# Nanobody variants against a helical surface of RbfA

The surface covered by the binder was formed mainly by helices and an adjoining loop, with aliphatic and aromatic side chains lying among charged ones. It belonged to the 30S ribosome-binding factor RbfA from Aquificota. All structures and binding outcomes here were computed, and none should be taken as an experimental measurement.

Target sequence: MARRSHKSEKVNEAIKRALSEIFLEELPPEAGNMITVLRVDTAKDLSKAEVYISSLKDTEKIVEELNQKSGYIRYLLGQKIKIRKLPELHFIHVPELPL

Starting nanobody: AVQLQASGGGFVQPGGSLRLSCAASGFTVVNYAMGWFRQAPGKEREFVSAISLLLGFTYYADSVKGRFTISRDNSKNTVYLQMNSLRAEDTATYYCARSKRGIRLGPNLRDNVDVWGQGTQVTVSS

Computed backbone of the complex, before any changes:
């Protein structure tokens, strides 16, 4: 089923990659924790993007803080990618991945 | 007007401690990566420490790890540098720094600074 070959899939990947870079700068592996962007689901009109987050620990608290700073994160995103419209970001907690 | 006021420098013997303060005005410190650099006479300004924008993660130059601690007090809009076990080679003018928007500070990242404080002198001498 090839249903995500549209421009939205390319936007999702661009946002995922840019956010992964931002969070690696913020919380590098040496810190004993890691933020992983699992998936990005961007609305067709680019108004909103849902960003699914896990981490090694404290994911619920991290997601709360990311949502409190979503405007600043959106600004950072705009510095890293060029897309027609930059969506509002909503971060969603996914339970920690087993290692 | 955006301003950084560093203070708390002074003269101290080796092994001593100092606490530097960096009071910010015209912006909110929690919205930027903040840090400290230092410059000894005849040398380039070098990275000392930073605290990250989003989660407040701290970074240190290898030469100061374990001896210096950066912290942030959001209610006072102030960044601190606690300096313990001071050595002669720590003698320098210490500068508080604000990063360009959302960019972290770190070693070899001096060009990421967009606001410098005036500096406060730290002299460690036997």
């Amino acid at each position: 089923m090839a249903r995500r070959s549209h421009k939205s899939e390319k936007v999702n990947e661009a946002i995922k990659r840019a956010l992964s870079e931002i969070f690696l700068e913020e919380l590098p592996p040496e810190a004993g924790n890691m933020i992983t962007v699992l998936r990005v689901d961007t609305a067709k009109d680019l108004s909103k993007a849902e960003v699914y987050i896990s981490s090694l620990k404290d994911t619920e608290k991290i997601v709360e803080e990311l949502n409190q700073k979503s405007g600043y994160i959106r600004y950072l995103l705009g510095q890293k990618i060029k897309i027609r419209k930059l969506p509002e970001l909503h971060f969603i907690h996914v339970p920690e991945l087993p290692l | 007007a955006v301003q950084l006021q560093a203070s708390g420098g002074g003269f101290v013997q080796p092994g001593g401690s100092l606490r530097l303060s960096c009071a910010a005005s015209g912006f909110t410190v929690v919205n930027y990566a903040m840090g400290w650099f230092r410059q000894a006479p005849g040398k380039e300004r070098e990275f000392v420490s930073a605290i990250s924008l989003l989660l407040g993660f701290t970074y240190y130059a290898d030469s100061v790890k374990g001896r210096f601690t950066i912290s942030r007090d959001n209610s006072k809009n102030t960044v601190y540098l606690q300096m313990n076990s001071l050595r002669a080679e720590d003698t320098a003018t210490y500068y508080c720094a604000r990063s360009k928007r959302g960019i972290r500070l770190g070693p070899n990242l001096r060009d990421n600074v967009d606001v410098w404080g005036q500096g406060t002198q730290v002299t460690v001498s036997s």

Nanobody residues were numbered sequentially, without an antibody numbering scheme. In each round, a script mutated the template, meaning the best design so far, and the variant was ranked against it.

## The CDR loops

Round 1. With N31->P, L54->Q and R101->Y introduced, the predicted affinity for the target fell. The mutations stiffened CDR1, made CDR2 more polar and removed a charge from CDR3. Neither design could be placed reliably on RbfA, so contacts offered no explanation.

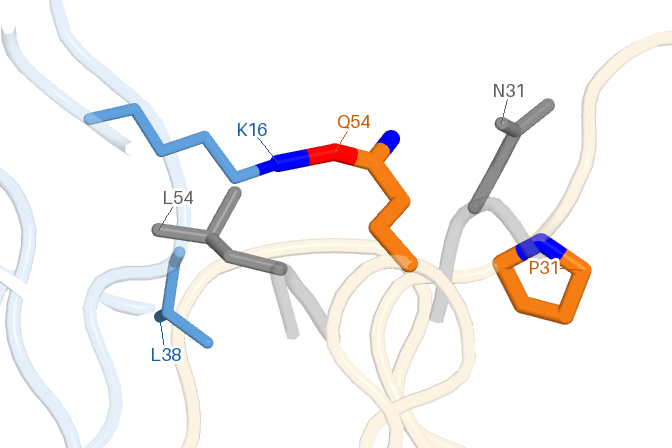
L54->Q and N31->P near target K16 and L38, with the old binder overlaid on the new pose, old side chains gray, new ones orange and target residues blue. These views use one predicted model apiece and draw its polar contacts as dashes; some don't hold up in repeat predictions, and the text doesn't count them.

Round 2. In silico, the affinity of the N31->I, S52->H, F57->N variant declined relative to the template. Its position on the target was also uncertain, and the cause remained unknown.

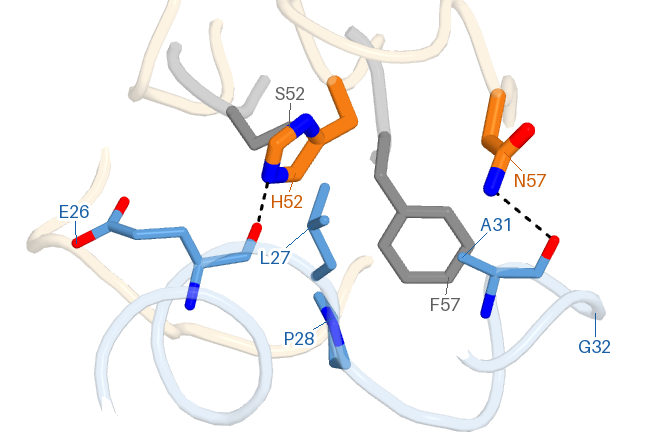
F57->N and S52->H near target E26, L27 and P28.

Round 3. In terms of predicted binding, L55->R and R101->G made the binder inferior to the template. The pair added a positive charge to CDR2 and took one from CDR3, again without a dependable pose to interpret.

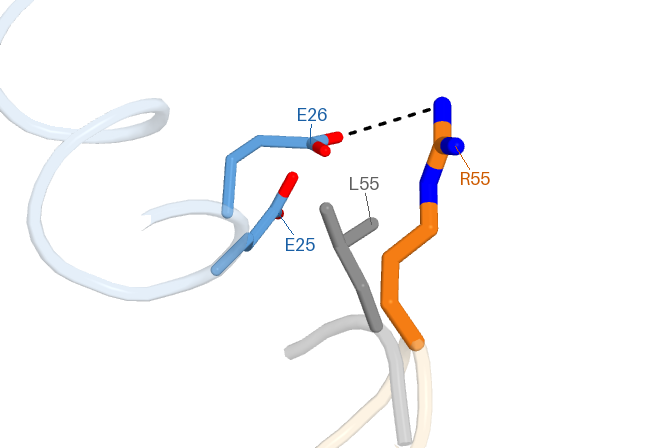
L55->R near target E25 and E26, with the old binder overlaid on the new pose.

Round 4. V30->S likely left complex formation about unchanged, according to the model. This small polar replacement in CDR1 did not settle the pose, and the starting design remained the template.

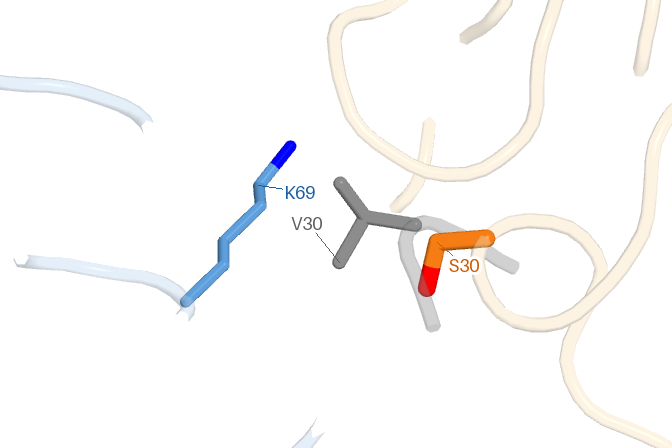
V30->S beside target K69.

Round 5. The L53->A, R101->I, I103->K variant, modelled in complex with the target, was seemingly a far stronger binder. A well-defined pose appeared, in which binder A53 made a backbone hydrogen bond to target E26, binder I101 rested against target Y72, and binder K103 grazed target E25. A smaller residue at 53 may have let CDR2 approach, and a nonpolar one at 101 may have suited the aromatic ring, but no mutation was tested alone. All three were carried forward.

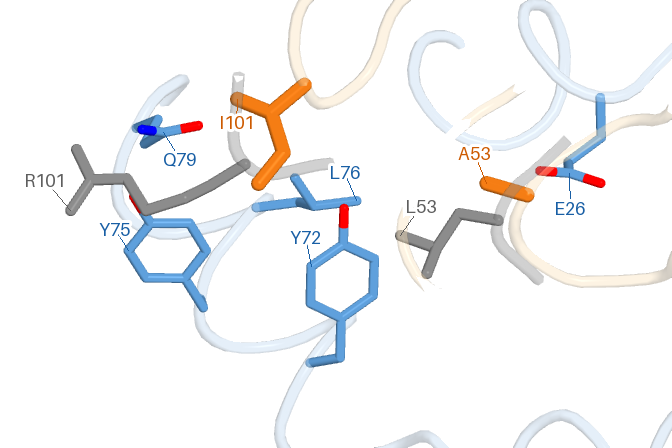
L53->A and R101->I with target E26, Y72, Y75 and L76.

Round 6. With V30->S and I101->V introduced, the computed affinity rose. Binder V30 had only brushed target K69, whereas S30 formed a backbone hydrogen bond to it. At binder position 101, packing against target Y72 gave way to light contact with Y72, Y75 and L76. V30->S had been neutral in round 4, so either its effect depended on the background or the valine contributed. This variant became the template.

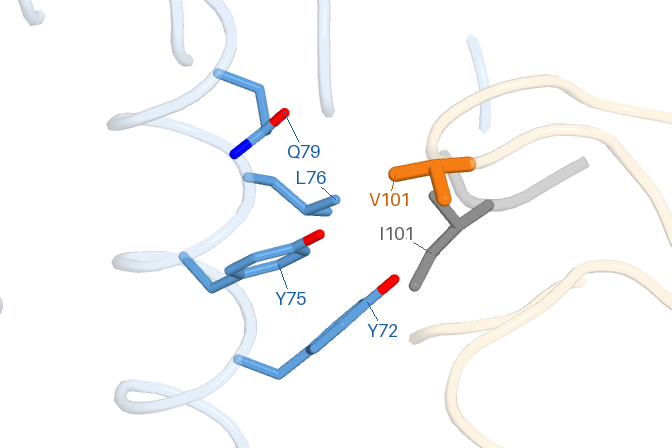
I101->V with target Y72, Y75 and L76.

## CDR2 and the target helices

Round 7. In silico, the L54->A variant's affinity declined sharply relative to the template. Binder L54 had nestled among target F23, E26, Y72 and I73, with a backbone hydrogen bond to E26. With alanine, no reliable pose remained. A methyl group presumably could not fill the largely nonpolar space that leucine had occupied.

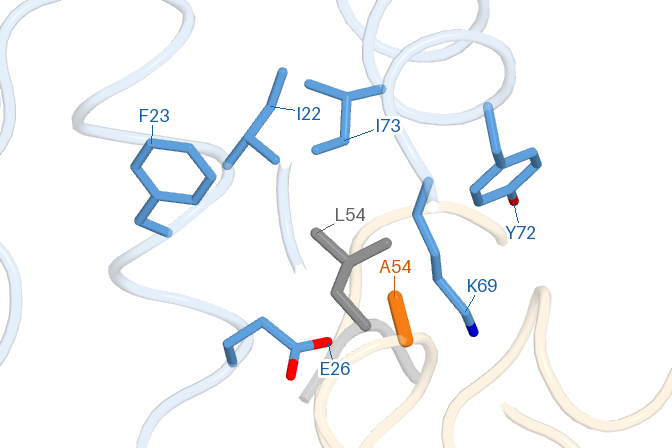
L54->A overlaid on the template's pose, with target F23, E26, Y72 and I73.

Round 8. In terms of modelled binding, S30->Y, L55->Y and F57->G made the binder inferior to the template. Binder Y30 kept the backbone bond to target K69, leaned on that residue and added hydrogen bonds to target E65 and Q68. Binder Y55 extended its packing from target I62 and E65 to E26, L27 and I35, but lost the backbone bond to E26.

Binder G57 scarcely reached target L27, where the phenylalanine had rested, and binder R104 lost its backbone bond to target E25. The added contacts apparently did not offset these losses.

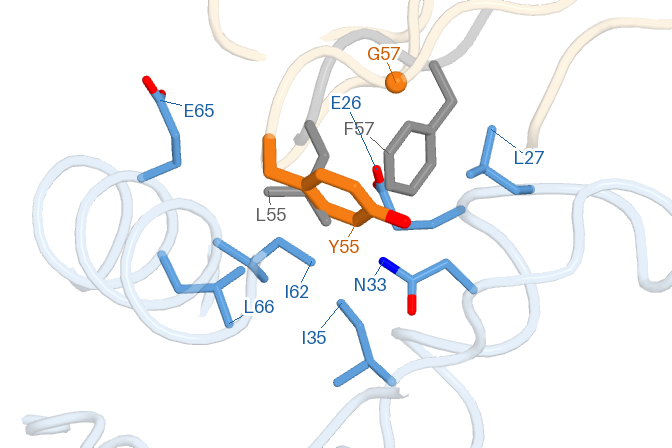
L55->Y and F57->G with target E26, L27, I35, I62 and E65.

Round 9. A53->R, L54->H and Y59->M were predicted to disfavor complex formation strongly. In the template, binder A53 had made backbone hydrogen bonds to target E26 and K69, and binder Y59 had lain against target P28 and P29. The variant could not be placed with confidence. Losing L54 may have sufficed, although a bulky arginine next to it could also have crowded the loop.

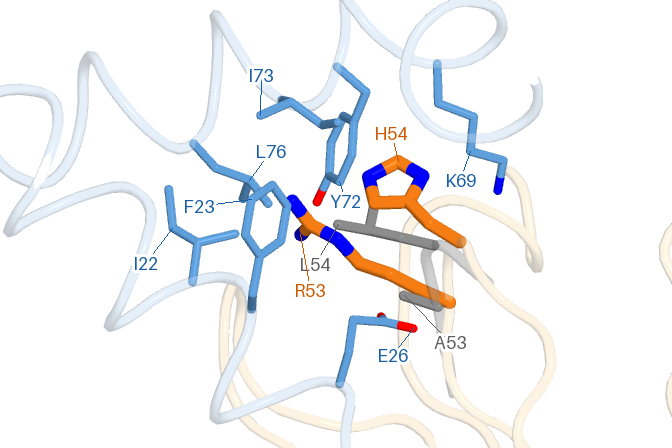
L54->H and A53->R overlaid on the template's pose, with target F23, E26, K69 and Y72.

Round 10. The S52->K, L54->E, L55->I variant, modelled with the target, seemed a far weaker binder and had no settled pose. Binder S52, L54 and L55 had all been hydrogen-bonded to target E26. In that arrangement, glutamate at 54 would have put a negative charge beside this acidic residue and among nonpolar groups, a plausible part of the penalty.

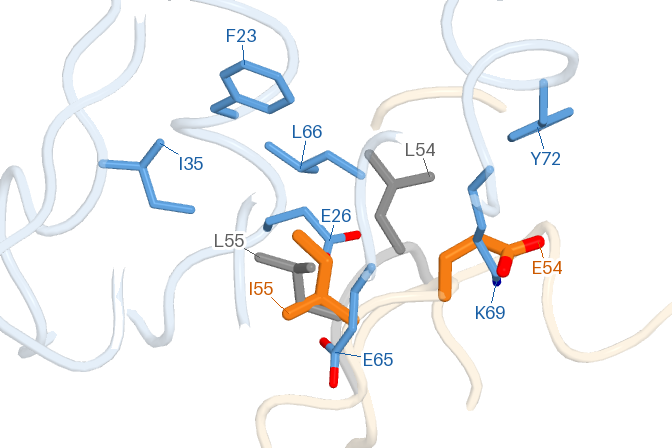
L54->E and L55->I overlaid on the template's pose, with target F23, E26, E65 and Y72.

## Around the target's proline-containing loop

Round 11. With S52->Y, F57->W and R104->Y introduced, the predicted affinity fell steeply. The template had used S52, F57 and R104 to hold target E26, L27 and E25, respectively, whereas the variant's placement was uncertain. Larger side chains at 52 and 57 may have crowded this stretch.

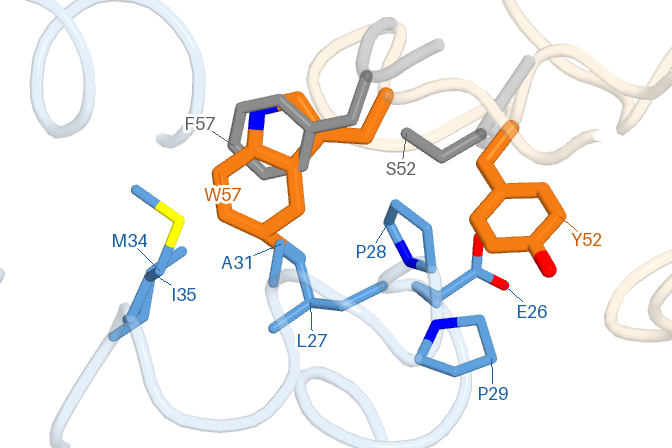
F57->W and S52->Y with target E26, L27, P28 and M34.

Round 12. In silico, the affinity of the S30->G, F57->Y, G102->K variant dropped far below the template's. No trustworthy pose remained to show what became of the contacts with target K69 and L27. Binder G102 had skimmed target E25 and L76, and perhaps its site lacked room for lysine, though the three effects could not be separated.

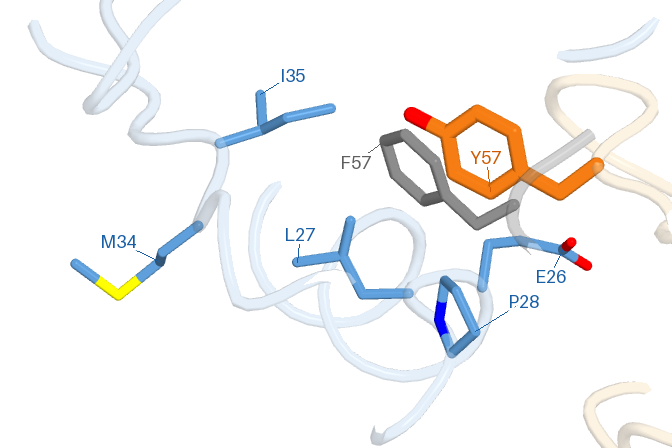
F57->Y with target L27, P28, M34 and I35.

Round 13. For predicted binding, S52->Y and L55->G left the binder far inferior to the template, with its pose unresolved. Glycine removed the side chain that had lain against target I62 and E65, while tyrosine put a large ring where serine had bonded to target E26. Either could have unseated CDR2.

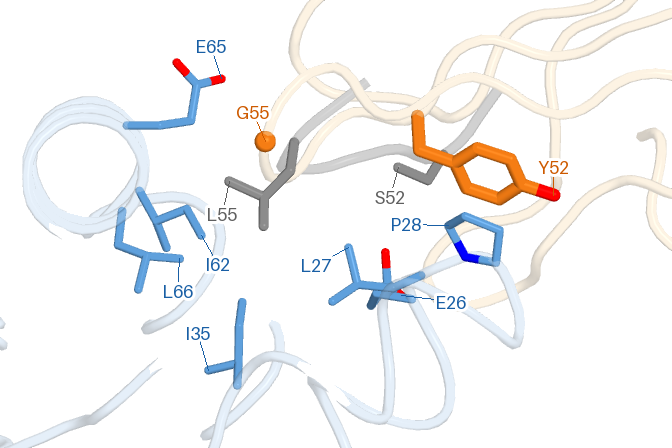
L55->G and S52->Y with target E26, L27, I62 and E65.

Round 14. S52->K, L55->H and R104->Y likely disfavored complex formation heavily, as the model ranked them. The replaced residues had bonded to target E25 or E26, and the variant found no clear placement. Every larger residue tried at binder position 52 had accompanied a decline, though always alongside other mutations.

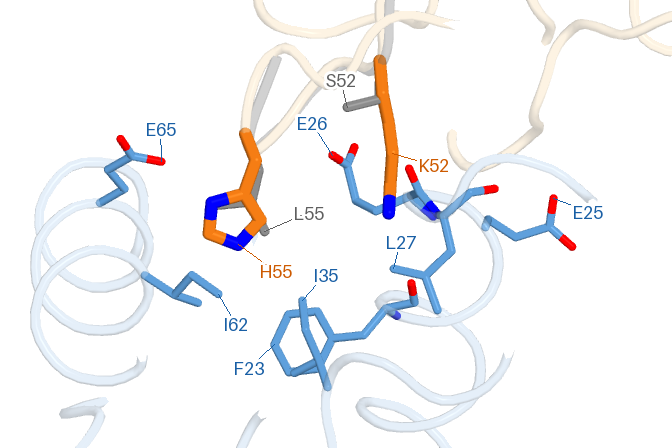
L55->H and S52->K overlaid on the template's pose, with target E25, E26, I62 and E65.

## The surface around target Y72

Round 15. The L54->Q variant, modelled in the complex, was seemingly a much weaker binder. Glutamine retained the backbone bond to target E26, hydrogen-bonded to target Y72 and lay against target E26 and L76, but no longer packed with F23 or I73.

The pose shifted, bringing binder L55 onto target I73 and L76. Binder S30 lost its bond to target K69, and binder N31 lost its bond and packing with target Y72. A new polar contact appeared to be a poor substitute for leucine's hydrophobic fit.

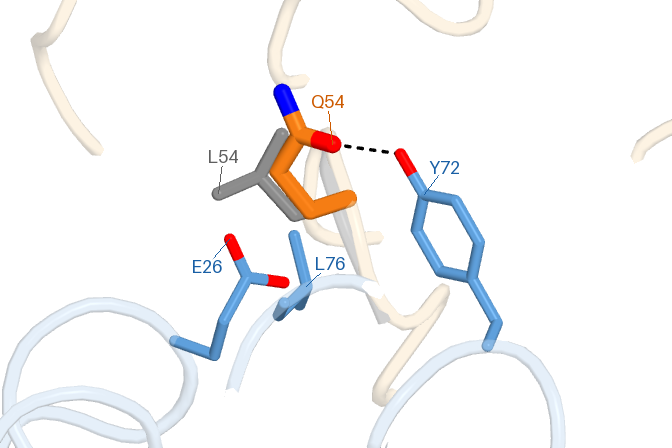
L54->Q with target E26, Y72 and L76, the old binder overlaid on the new pose.

Round 16. With N31->M and L54->R introduced, the computed affinity fell greatly. Both original residues had rested on target Y72, and no convincing pose survived their replacement. A charged side chain probably suited the leucine's site poorly, while the effect of methionine remained unknown.

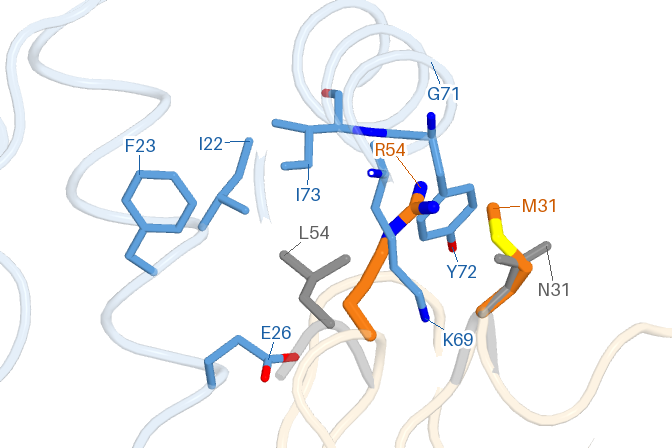
L54->R and N31->M overlaid on the template's pose, with target F23, E26, K69 and Y72.

## The stretch from target L24 to A31

Round 17. In silico, the N31->G, R104->L variant's affinity declined far below the template's. Binder N31 and R104 had made backbone hydrogen bonds to target Y72 and E25, respectively, and the variant's pose was indeterminate. Glycine may have loosened CDR1, and leucine removed a positive charge near acidic target residues. The round 6 design remained the template.

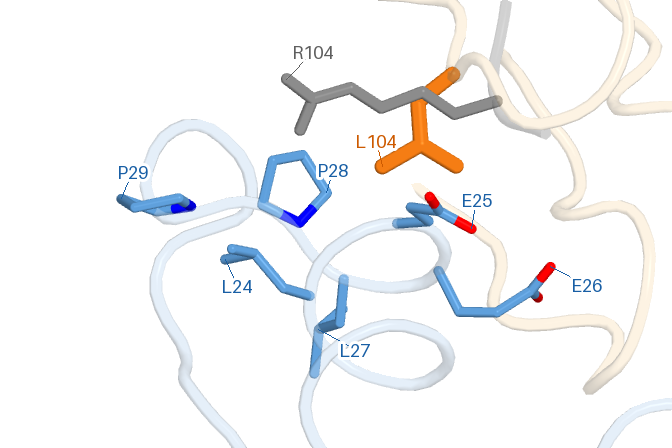
R104->L with target L24, E25, E26 and P29.

Round 18. In terms of predicted binding, F57->I made the binder superior to the template. Phenylalanine had rested on target L27, whereas isoleucine sat against target P28 and A31. Elsewhere, binder A53 gained packing with target Y72, binder L54 reached target K69, and binder K103 formed a salt bridge with target E25. Binder R72 also ceased to lie close to the like-charged target K69.

These gains came with the loss of hydrogen bonds from binder S52 and L55 to target E26. The smaller, branched side chain may have let the interface settle into better packing and charge pairing. The mutation was carried forward.

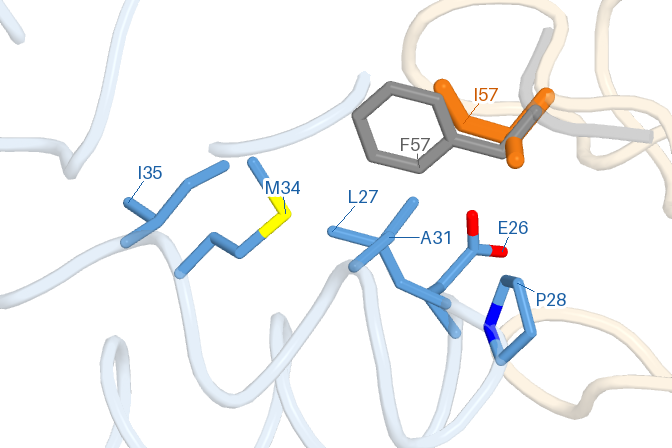
F57->I with target L27, P28 and A31.

Round 19. L54->R and R104->M were expected from the model to disfavor complex formation strongly. In a different pose, binder R54 formed salt bridges with target E25 and E26 and still lay against target Y72, but gave up the packing with F23, K69 and I73. Binder R104 had bonded to the backbones of target L24 and E25 and lain along E26 and P29, whereas M104 rested only on target P28. The salt bridges apparently could not compensate, and the template was retained.

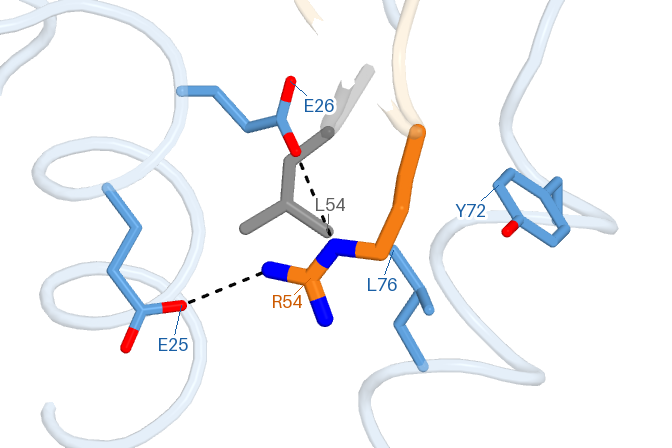
L54->R with target E25, E26, Y72 and L76, the old binder overlaid on the new pose.

## The whole interface

The best design overall was the round 18 variant, whose predicted binding ranked far above that of the start. Its net mutations were V30->S, L53->A, F57->I, R101->V and I103->K, and its interface was modelled with confidence.

Final nanobody: AVQLQASGGGFVQPGGSLRLSCAASGFTVSNYAMGWFRQAPGKEREFVSAISALLGITYYADSVKGRFTISRDNSKNTVYLQMNSLRAEDTATYYCARSKVGKRLGPNLRDNVDVWGQGTQVTVSS

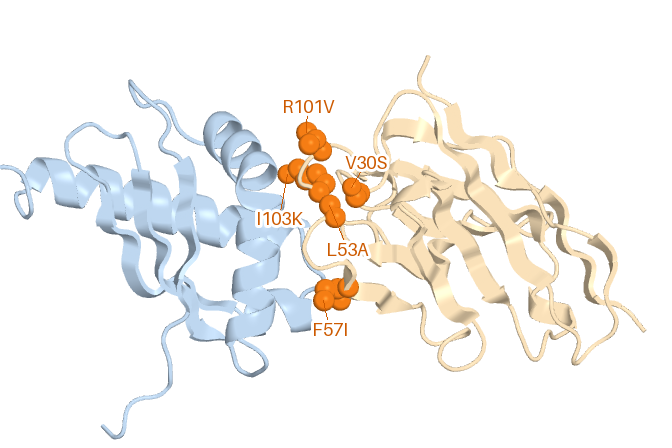
The final complex, with the target pale blue, the binder pale orange and side chains that differ from the start as orange spheres.

The predictions favored a binder centered on an aliphatic CDR2. The clearest preference was for leucine at 54, seated among target F23, E26, K69, Y72 and I73, since alanine and glutamine each caused a large predicted loss on their own. Isoleucine was preferred to phenylalanine at 57, against target P28 and A31. Around these, the binder's small A53 met target Y72, its L55 covered target L27, I62 and E65, and its Y59 lay on target P28.

At the edges, the favored design was polar. Binder S30 and N31 hydrogen-bonded to target K69, with N31 also engaging target Y72. The basic binder residues K103 and R104 faced the acidic stretch at target E25 and E26. Support for these choices was less direct, because it came mostly from combined mutations.

The predictions argued against small, polar or charged replacements at binder position 54, even those that made new hydrogen bonds or salt bridges. More tentatively, they argued against bulk at 52 and 53, glycine at 55 or 57, and removing the arginine at 104.